The target is the response regulator receiver domain protein (CheY) from Pararhodospirillum photometricum.

Target sequence: MHRSTLTLPLCLEALMAQILLVDDVRLVRATLAKFLASVGHEVAQTDSVAAALNHVESHPVHLVITDLWMPEADGRTLIRTLAQRRPRLPVIAITGGSPGITETDSLEVALAAGAVSVLMKPVTRQDLLGAVDQALCSVRESAAR

Starting binder: MKRILEKLYINLKAGVEWYKKDKEAFLEHSKGLPEYVEEVEEKISPEDREELKEMLKKYKEYFENGEPEKAKEVVKEFYEKMKNR

Backbone model:
């Protein structure tokens, strides 16, 4: 006999959201932004922590996606700052296997800073959209309470 | 200049990895590459531009031949050469 947990939300439709994508590697950022836009999200792009924080302060944002290890920007600072200032704003971190930094260490750092999930490079379209759907669904679930 | 070449390396490496795991991402990345390369070329020496063009020609040929690991090698070789100059 299947026992249903009726308290679990059911997210049946594509969520249209305003997403901020932060990555200083322009071509990678543009590719990911295209995928997000292809399913109806509005995507703003920034290449620095300062620009990202300014954008969040000035515009409605439902989700932030940020590279963790940017050569000229510290994604950890962005995640930690947003977790303190906007605790209900989900943040997805993107990280790669860089020499000298293990995947496990990168995962732990992102989660400790406050990211709700972590995507490993190369970020596929399927993994990107799946993580976004999960993050947005969790927020709506919490807000419906 | 080193940051420009580091970002170029990261971008081209992403193309190799997407070729292997997500052809749609690879194709979208490829559409943006010519404009991005022009931006990089404007910020490096004429001597380095010729080496970049030669590397990119091989990079593209390796994908056309289904040889992504060779594309990865040529990008890495280029980056290491430029980093040591």
């Amino acid at each position: 006999m299947h026992r249903s947990t009726l308290t679990l939300p059911l997210c049946l439709e594509a969520l249209m959201a305003q997403i901020l994508l932060v990555d200083d590697v322009r071509l990678v950022r543009a590719t990911l932004a295209k995928f997000l836009a292809s399913v109806g999200h509005e995507v703003a792009q920034t290449d620095s922590v300062a620009a990202a924080l300014n954008h969040v302060e000035s515009h409605p944002v439902h989700l932030v996606i940020t590279d963790l290890w940017m050569p000229e920007a510290d994604g950890r600072t962005l995640i930690r700052t947003l977790a303190q200032r906007r605790p209900r704003l989900p943040v997805i971190a993107i990280t790669g296997g860089s020499p000298g930094i293990t995947e496990t260490d990168s995962l732990e750092v992102a989660l400790a800073a406050g990211a709700v999930s972590v995507l490993m490079k190369p970020v596929t379209r399927q993994d990107l959209l799946g993580a976004v759907d999960q993050a947005l669904c969790s927020v709506r679930e919490s807000a419906a309470r | 200049m080193k940051r420009i070449l580091e970002k170029l390396y990261i971008n081209l490496k992403a193309g190799v990895e997407w070729y292997k795991k997500d052809k749609e991402a690879f194709l979208e990345h490829s559409k943006g590459l010519p404009e991005y390369v022009e931006e990089v070329e404007e910020k490096i020496s004429p001597e380095d531009r010729e080496e970049l063009k030669e590397m990119l020609k091989k990079y593209k040929e390796y994908f056309e031949n289904g040889e992504p690991e060779k594309a990865k090698e040529v990008v890495k070789e280029f980056y290491e050469k430029m980093k040591n100059r």

All structures and outcomes here are computed predictions, not laboratory measurements.

## Round 1

Problem: Binder Arg3, in helix 1, forms a salt bridge with target Glu72, and Glu28, in helix 2, rests against target Thr31 and Lys34. Is Arg3→Gln/Glu28→Val predicted to bind better?

Solution: No, it is predicted far worse, so the starting design remains the parent. Val28 keeps the same neighbours, but Gln3 only grazes target Pro71 and Glu72. The lost salt bridge may contribute.

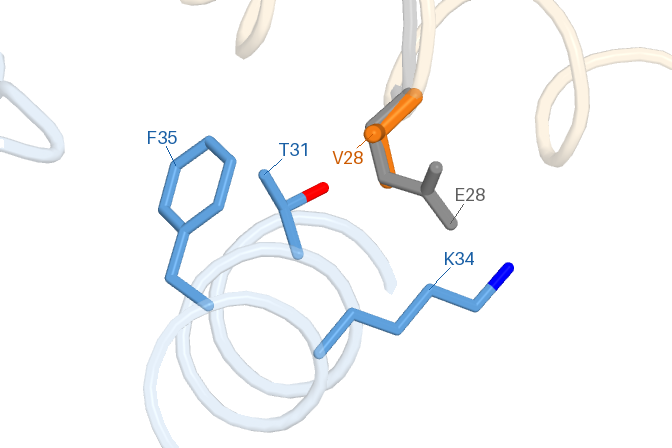
Glu28→Val (old side chain gray, new orange) beside target Thr31, Lys34 and Phe35 (blue). The close-ups each come from a single predicted structure, whose polar contacts are dashed; some don't hold up in repeat predictions, and the text doesn't count them.

## Round 2

Problem: In helix 1, binder Lys7 pairs with target Glu72, and Ala14 brushes target Val28. Does Lys7→Glu/Ala14→Leu lose predicted affinity?

Solution: Yes, predicted affinity falls. Glu7 hydrogen-bonds to the backbone of target Arg26, and Leu14 meets target Val28, Lys121 and Pro122. Charge reversal near target Glu72, or crowding by leucine, may outweigh these gains.

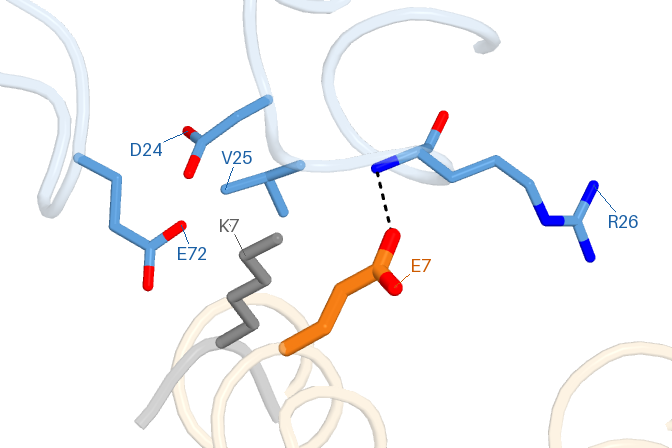
Lys7→Glu with target Asp24, Val25, Arg26 and Glu72.

## Round 3

Problem: Binder Asn11, in helix 1, hydrogen-bonds to the backbone of target Leu27 and Val28, while His29, in helix 2, leans on that leucine. With Asn11→Val/His29→Ser, is binding predicted to tighten or loosen?

Solution: It is predicted to loosen. Val11 touches target Leu27 without the hydrogen bonds, and little Ser29 scarcely reaches it. Either loss could be responsible.

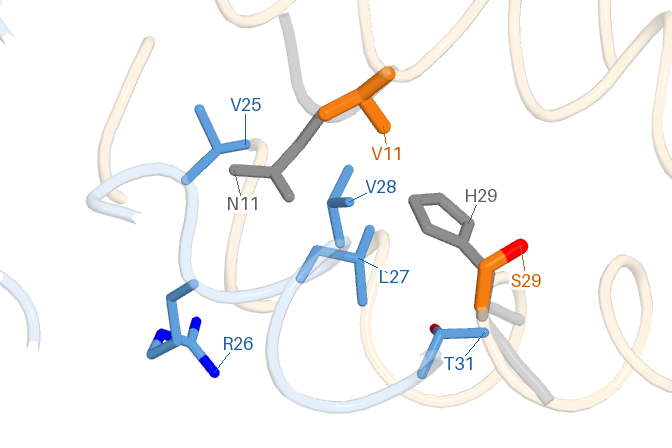
Asn11→Val/His29→Ser near target Val25, Leu27, Val28 and Thr31.

## Round 4

Problem: In helix 2, binder Gly32 skims target Leu27, and Tyr36 lies against target Arg26 and Leu27. Is Gly32→Phe/Tyr36→Ala predicted to be the better binder?

Solution: No, it is predicted much worse, with no reliable placement on the target. The new ring may not fit, or alanine may leave target Leu27 uncovered.

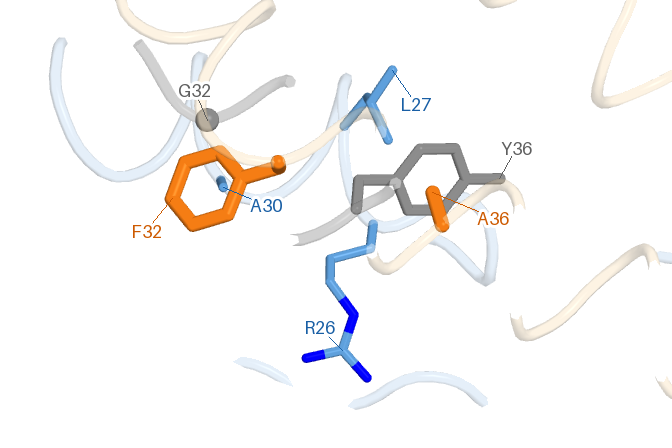
Gly32→Phe/Tyr36→Ala with target Arg26, Leu27 and Ala30.

## Round 5

Problem: Binder Glu17, in helix 1, touches target Pro122, while binder Lys72, in helix 4, has no lasting target contact. Does Glu17→Asp/Lys72→Met lose predicted affinity?

Solution: No, it gains predicted affinity and becomes the parent. The shorter Asp17 still meets target Pro122, and Met72 stays out of the interface. The contacts do not explain the gain, and neither substitution can be credited alone.

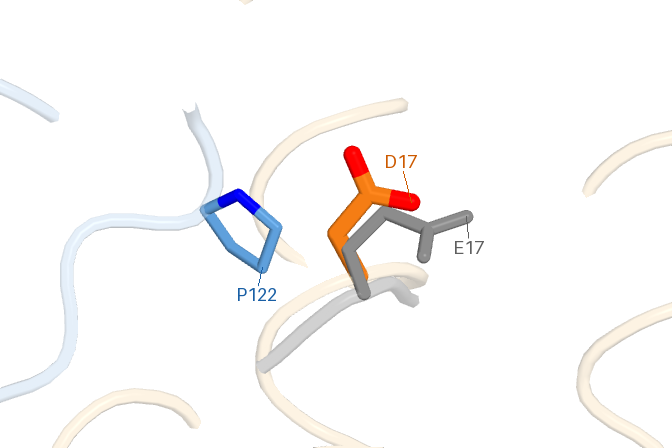
Glu17→Asp beside target Pro122.

## Round 6

Problem: In this parent, Arg3 and Lys7 both contact target Pro71 and Glu72, with Arg3 bonding to the proline's backbone and Lys7 bridging to the glutamate. Does Arg3→Ile/Lys7→Val tighten or loosen modelled binding?

Solution: Modelled binding loosens. Ile3 touches target Glu72 and Val7 touches target Val25, but these hydrocarbon side chains probably cannot make up for the polar bonds to an acidic patch.

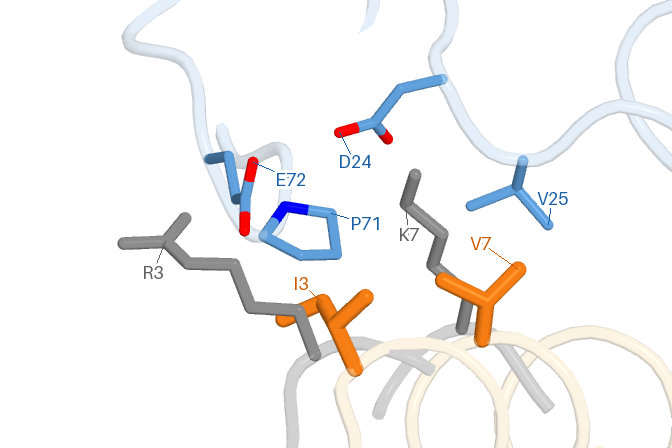
Arg3→Ile/Lys7→Val with target Asp24, Val25, Pro71 and Glu72.

## Round 7

Problem: Binder Lys21, in helix 1, rests on target Pro122, and Leu33, in helix 2, on target Leu27. Is Lys21→Leu/Leu33→Ala predicted to bind better?

Solution: No, it is predicted worse. Leu21 keeps the proline contact, but Ala33 hardly reaches target Leu27, and binder Asn11 loses target Val25. Thinner hydrophobic packing is a plausible cause.

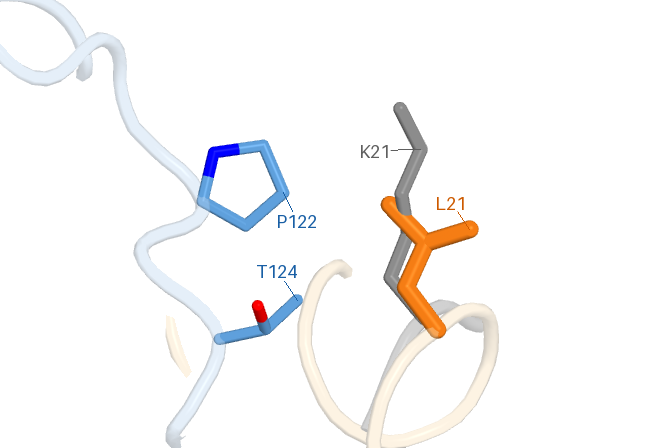
Lys21→Leu near target Pro122 and Thr124.

## Round 8

Problem: Binder Ile10, in helix 1, contacts target Val25 and Pro71, while Asn11 bonds to the backbone of target Leu27. Does Ile10→Leu/Asn11→Tyr lose predicted affinity?

Solution: Yes, the predicted loss is large, and no dependable complex emerges. Tyrosine may be too bulky so near the target backbone, though Leu10 could also contribute.

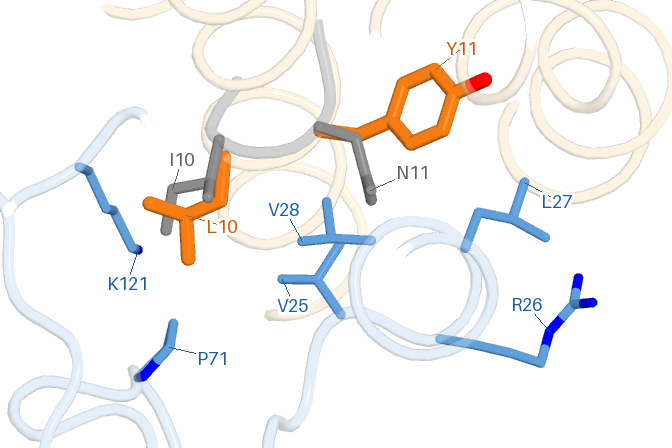
Ile10→Leu/Asn11→Tyr with target Val25, Leu27, Val28 and Pro71.

## Round 9

Problem: Binder Arg3 contacts target Pro71 and Glu72. Asp22, in the binder loop after helix 1, touches target Thr124 and bonds to the backbone of target Arg125. With Arg3→Trp/Asp22→Glu, is modelled binding tightened or loosened?

Solution: Loosened, by the look of the prediction. Glu22 preserves its hydrogen bond, whereas Trp3 merely rests on target Pro71, so losing the arginine's polar contacts seems the likelier cost.

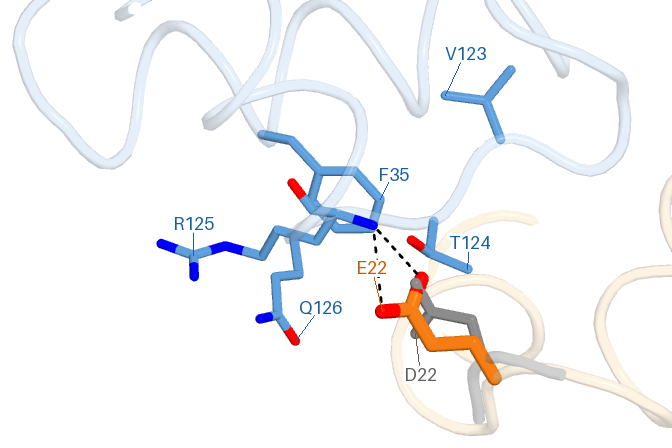
Asp22→Glu beside target Phe35, Thr124 and Arg125.

## Round 10

Problem: Binder Asn11 sits against target Val25 and Leu27, and Ala14 lightly touches target Val28. Is Asn11→Lys/Ala14→Glu predicted to be the better binder?

Solution: No, it is predicted far worse, and its position on the target is uncertain. Long, charged side chains probably suit this close, largely nonpolar spot poorly, and lysine cannot accept a hydrogen bond from the backbone.

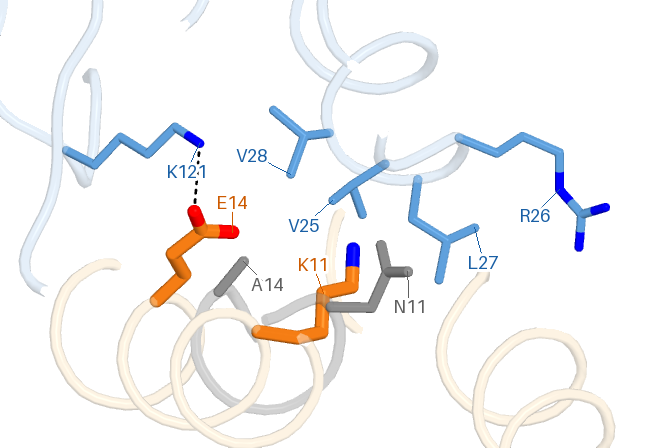
Asn11→Lys/Ala14→Glu with target Val25, Leu27, Val28 and Lys121.

## Round 11

Problem: Binder Arg3 and Asp22 hydrogen-bond to the target backbone at Pro71 and Arg125, respectively. Does Arg3→Lys/Asp22→Met lose predicted affinity?

Solution: Yes, predicted affinity drops. Lys3 forms a salt bridge with target Glu72, and Met22 lies along target Thr124 and Arg125. The backbone bonds are gone, suggesting that charge and packing do not replace them.

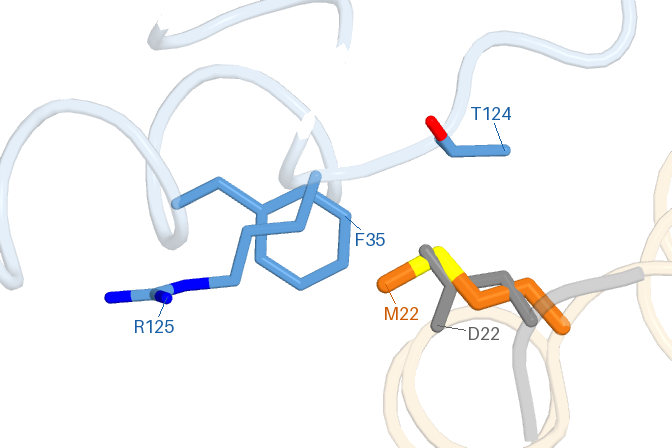
Asp22→Met near target Phe35, Thr124 and Arg125.

## Round 12

Problem: In helix 2, binder Glu28 forms a salt bridge with target Lys34, while binder Glu35 makes no consistent contact. With Glu28→Arg/Glu35→Ile, is binding predicted to tighten or loosen?

Solution: It is predicted to loosen sharply, leaving no trustworthy bound arrangement. Repulsion between Arg28 and target Lys34 is plausible, but Ile35 cannot be excluded.

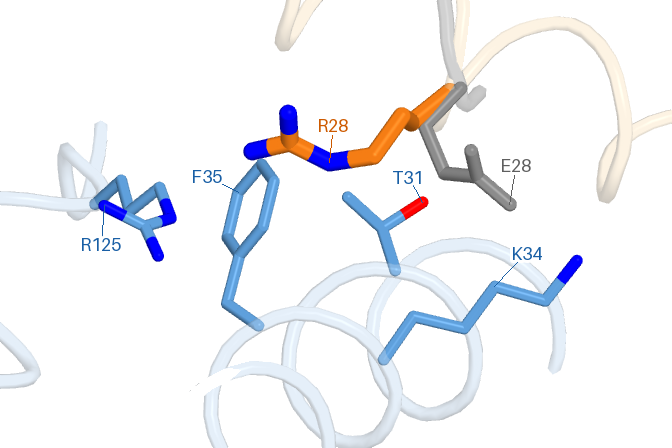
Glu28→Arg, laid onto the parent's pose, with target Thr31, Lys34, Phe35 and Arg125.

## Round 13

Problem: Binder Asn11 bonds to the backbone of target Leu27, a residue that binder Tyr36 also touches. Is Asn11→Asp/Tyr36→Lys predicted to bind better?

Solution: No, it is predicted comparable, and the parent stays. Asp11, much like asparagine in size, hydrogen-bonds to the backbone of target Leu27 and Val28. Lys36 keeps the leucine contact despite the like charge of nearby target Arg26. Both roles appear preserved.

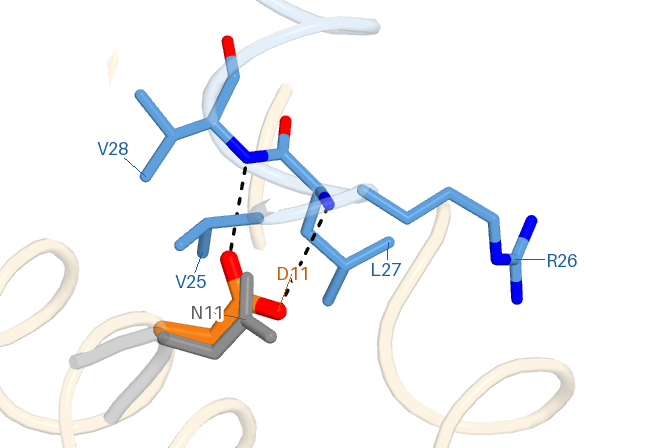
Asn11→Asp with target Val25, Arg26, Leu27 and Val28.

## Round 14

Problem: In helix 2, binder His29 leans on target Leu27, and Glu39 forms a salt bridge with target Arg26. Does His29→Met/Glu39→Asp lose predicted affinity?

Solution: No, predicted affinity rises, and this becomes the parent. Asp39 keeps the bridge, Met29 retains target Leu27 and adds a backbone hydrogen bond to target Thr31, and binder Trp18 reaches target Leu32. Flexible, nonpolar methionine may fit better, although its effect is not isolated.

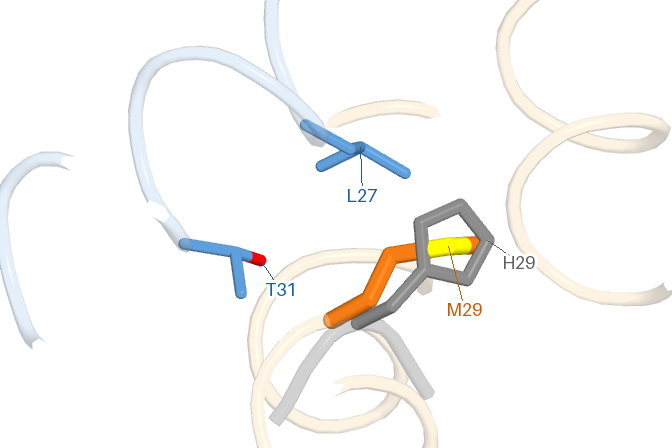
His29→Met beside target Leu27 and Thr31.

## Round 15

Problem: Binder Lys7 now only grazes target Asp24. Trp18, also in helix 1, nestles against target Val28, Thr31 and Leu32 and bonds to the backbone of target Val123. Does Lys7→His/Trp18→Tyr tighten or loosen modelled binding?

Solution: Seemingly neither, so the parent stays. His7 remains peripheral, while Tyr18 keeps the hydrogen bond and settles against target Pro122 and Val123, perhaps offsetting the packing it gives up.

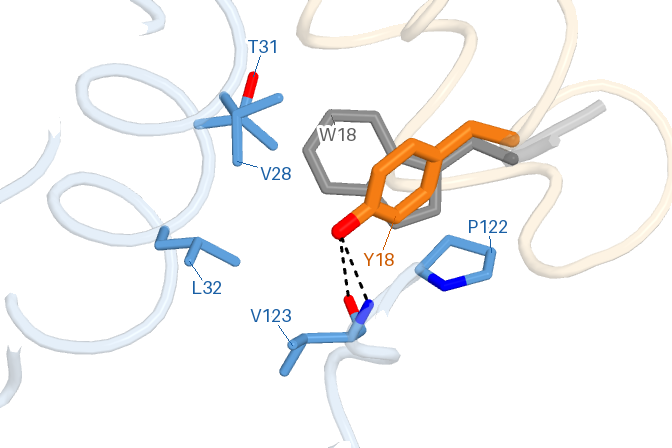
Trp18→Tyr with target Val28, Thr31, Leu32, Pro122 and Val123.

## Round 16

Problem: Binder Glu28 contacts target Thr31 and Lys34, and Met29 engages target Leu27 and Thr31. Is Glu28→Ile/Met29→Phe predicted to be the better binder?

Solution: No, it is predicted worse. Ile28 adds target Phe35, but Phe29 lacks the backbone bond to target Thr31, and binder Glu24 loses its salt bridge with target Arg125. The rigid ring may fit less well than methionine.

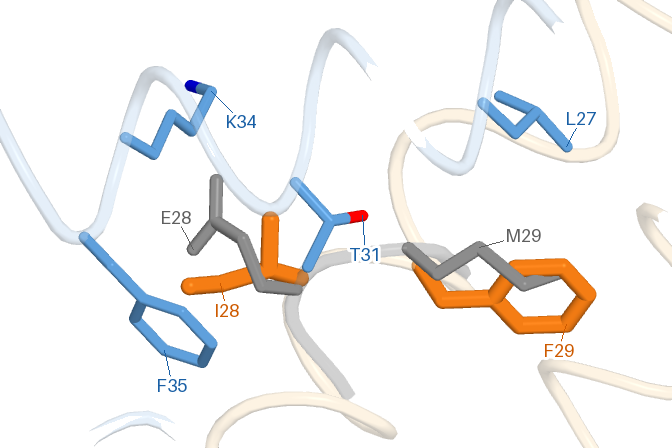
Glu28→Ile/Met29→Phe near target Leu27, Thr31, Lys34 and Phe35.

## Round 17

Problem: Binder Glu28 lies against target Thr31 and Lys34, and Gly32 just brushes target Leu27. Does Glu28→Ile/Gly32→Leu lose predicted affinity?

Solution: No, predicted affinity is preserved, and the parent is kept. Ile28 adds target Phe35 and the new leucine meets target Ala30 and Lys34, while binder Trp18 loses target Leu32. This tolerance of Ile28 points to Phe29 as the likelier liability in round 16.

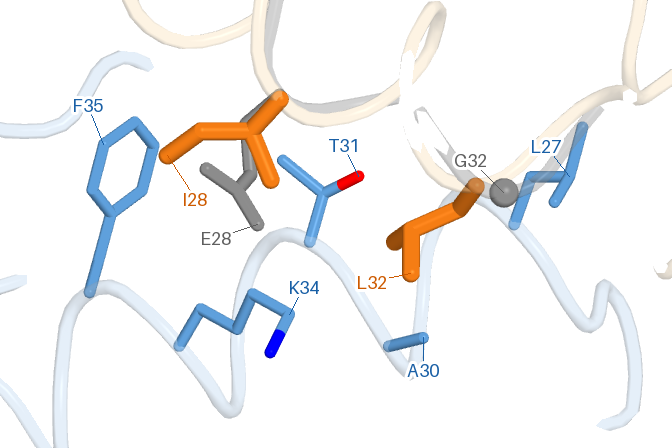
Glu28→Ile/Gly32→Leu with target Leu27, Ala30, Thr31, Lys34 and Phe35.

## Round 18

Problem: In helix 2, binder Ala25 sits against target Phe35, and Glu28 against target Thr31 and Lys34. With Ala25→Glu/Glu28→Asp, is modelled binding tightened or loosened?

Solution: It is greatly loosened in the model. Glu25 bonds to the backbone of target Arg125 and Asp28 pairs with target Lys34, but the binder shifts, pulling its Ile10 and Asn11 off target Val25. Glutamate may be too large for alanine's place.

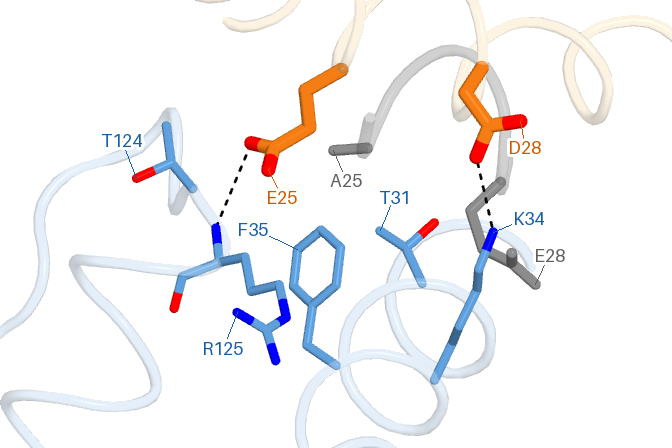
Ala25→Glu/Glu28→Asp with target Thr31, Lys34, Phe35, Thr124 and Arg125.

## Round 19

Problem: Binder Glu6, in helix 1, has no stable target contact, while Glu28 touches target Thr31 and Lys34. Is Glu6→Arg/Glu28→Ile predicted to bind better?

Solution: No, it is predicted comparable, and the parent stands. Arg6 only skims target Pro71. Ile28 again gains target Phe35 as binder Trp18 loses target Leu32, possibly an even trade.

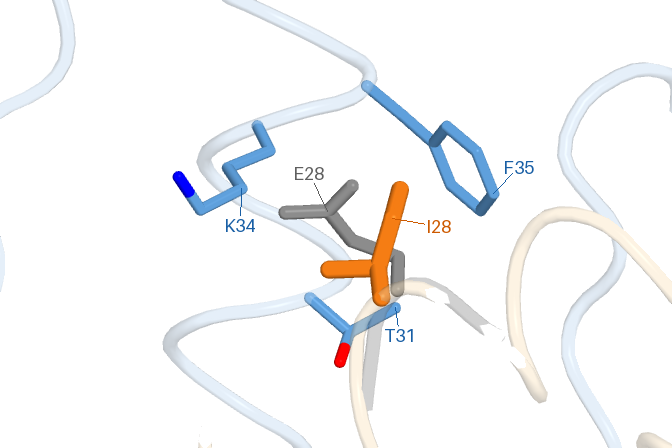
Glu28→Ile beside target Thr31, Lys34 and Phe35.

## What the predictions favor

The best design comes from round 14, carries Glu17→Asp/His29→Met/Glu39→Asp/Lys72→Met, and is predicted to bind far better than the start, with a confidently modelled interface.

Final binder: MKRILEKLYINLKAGVDWYKKDKEAFLEMSKGLPEYVEDVEEKISPEDREELKEMLKKYKEYFENGEPEKAMEVVKEFYEKMKNR

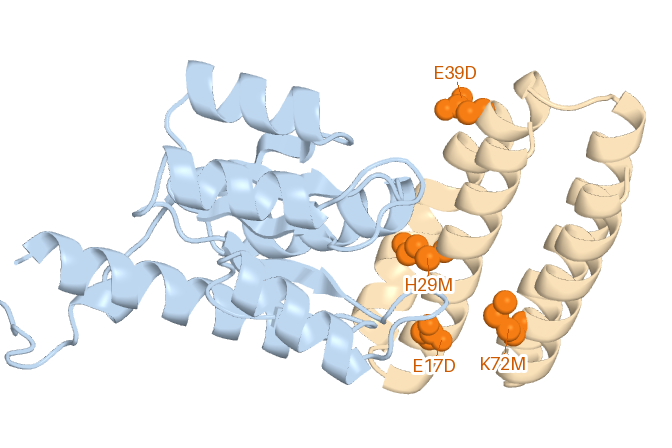
The final complex, with the target pale blue, the binder pale orange and the substituted side chains as orange spheres.

The predictions favor nonpolar cover for target Val25 and Leu27, supplied by binder Ile10, Met29, Leu33 and Tyr36. They also favor side chains that bond to the target backbone: asparagine or aspartate at binder position 11, tryptophan or tyrosine at 18, and aspartate at 22. Around these, binder Arg3, Glu24 and Asp39 complement target Glu72, Arg125 and Arg26, respectively, while binder Asp17 and Lys21 rest on target Pro122 and small Ala25 fits against target Phe35. Binder position 28 accepts glutamate or isoleucine.

Because substitutions come in pairs, individual blame is tentative. In the binder, the predictions discourage replacing Arg3, putting bulky or nonpolar residues at 11, glutamate at 25, arginine at 28 or serine or phenylalanine at 29, and trimming 33 or 36 to alanine.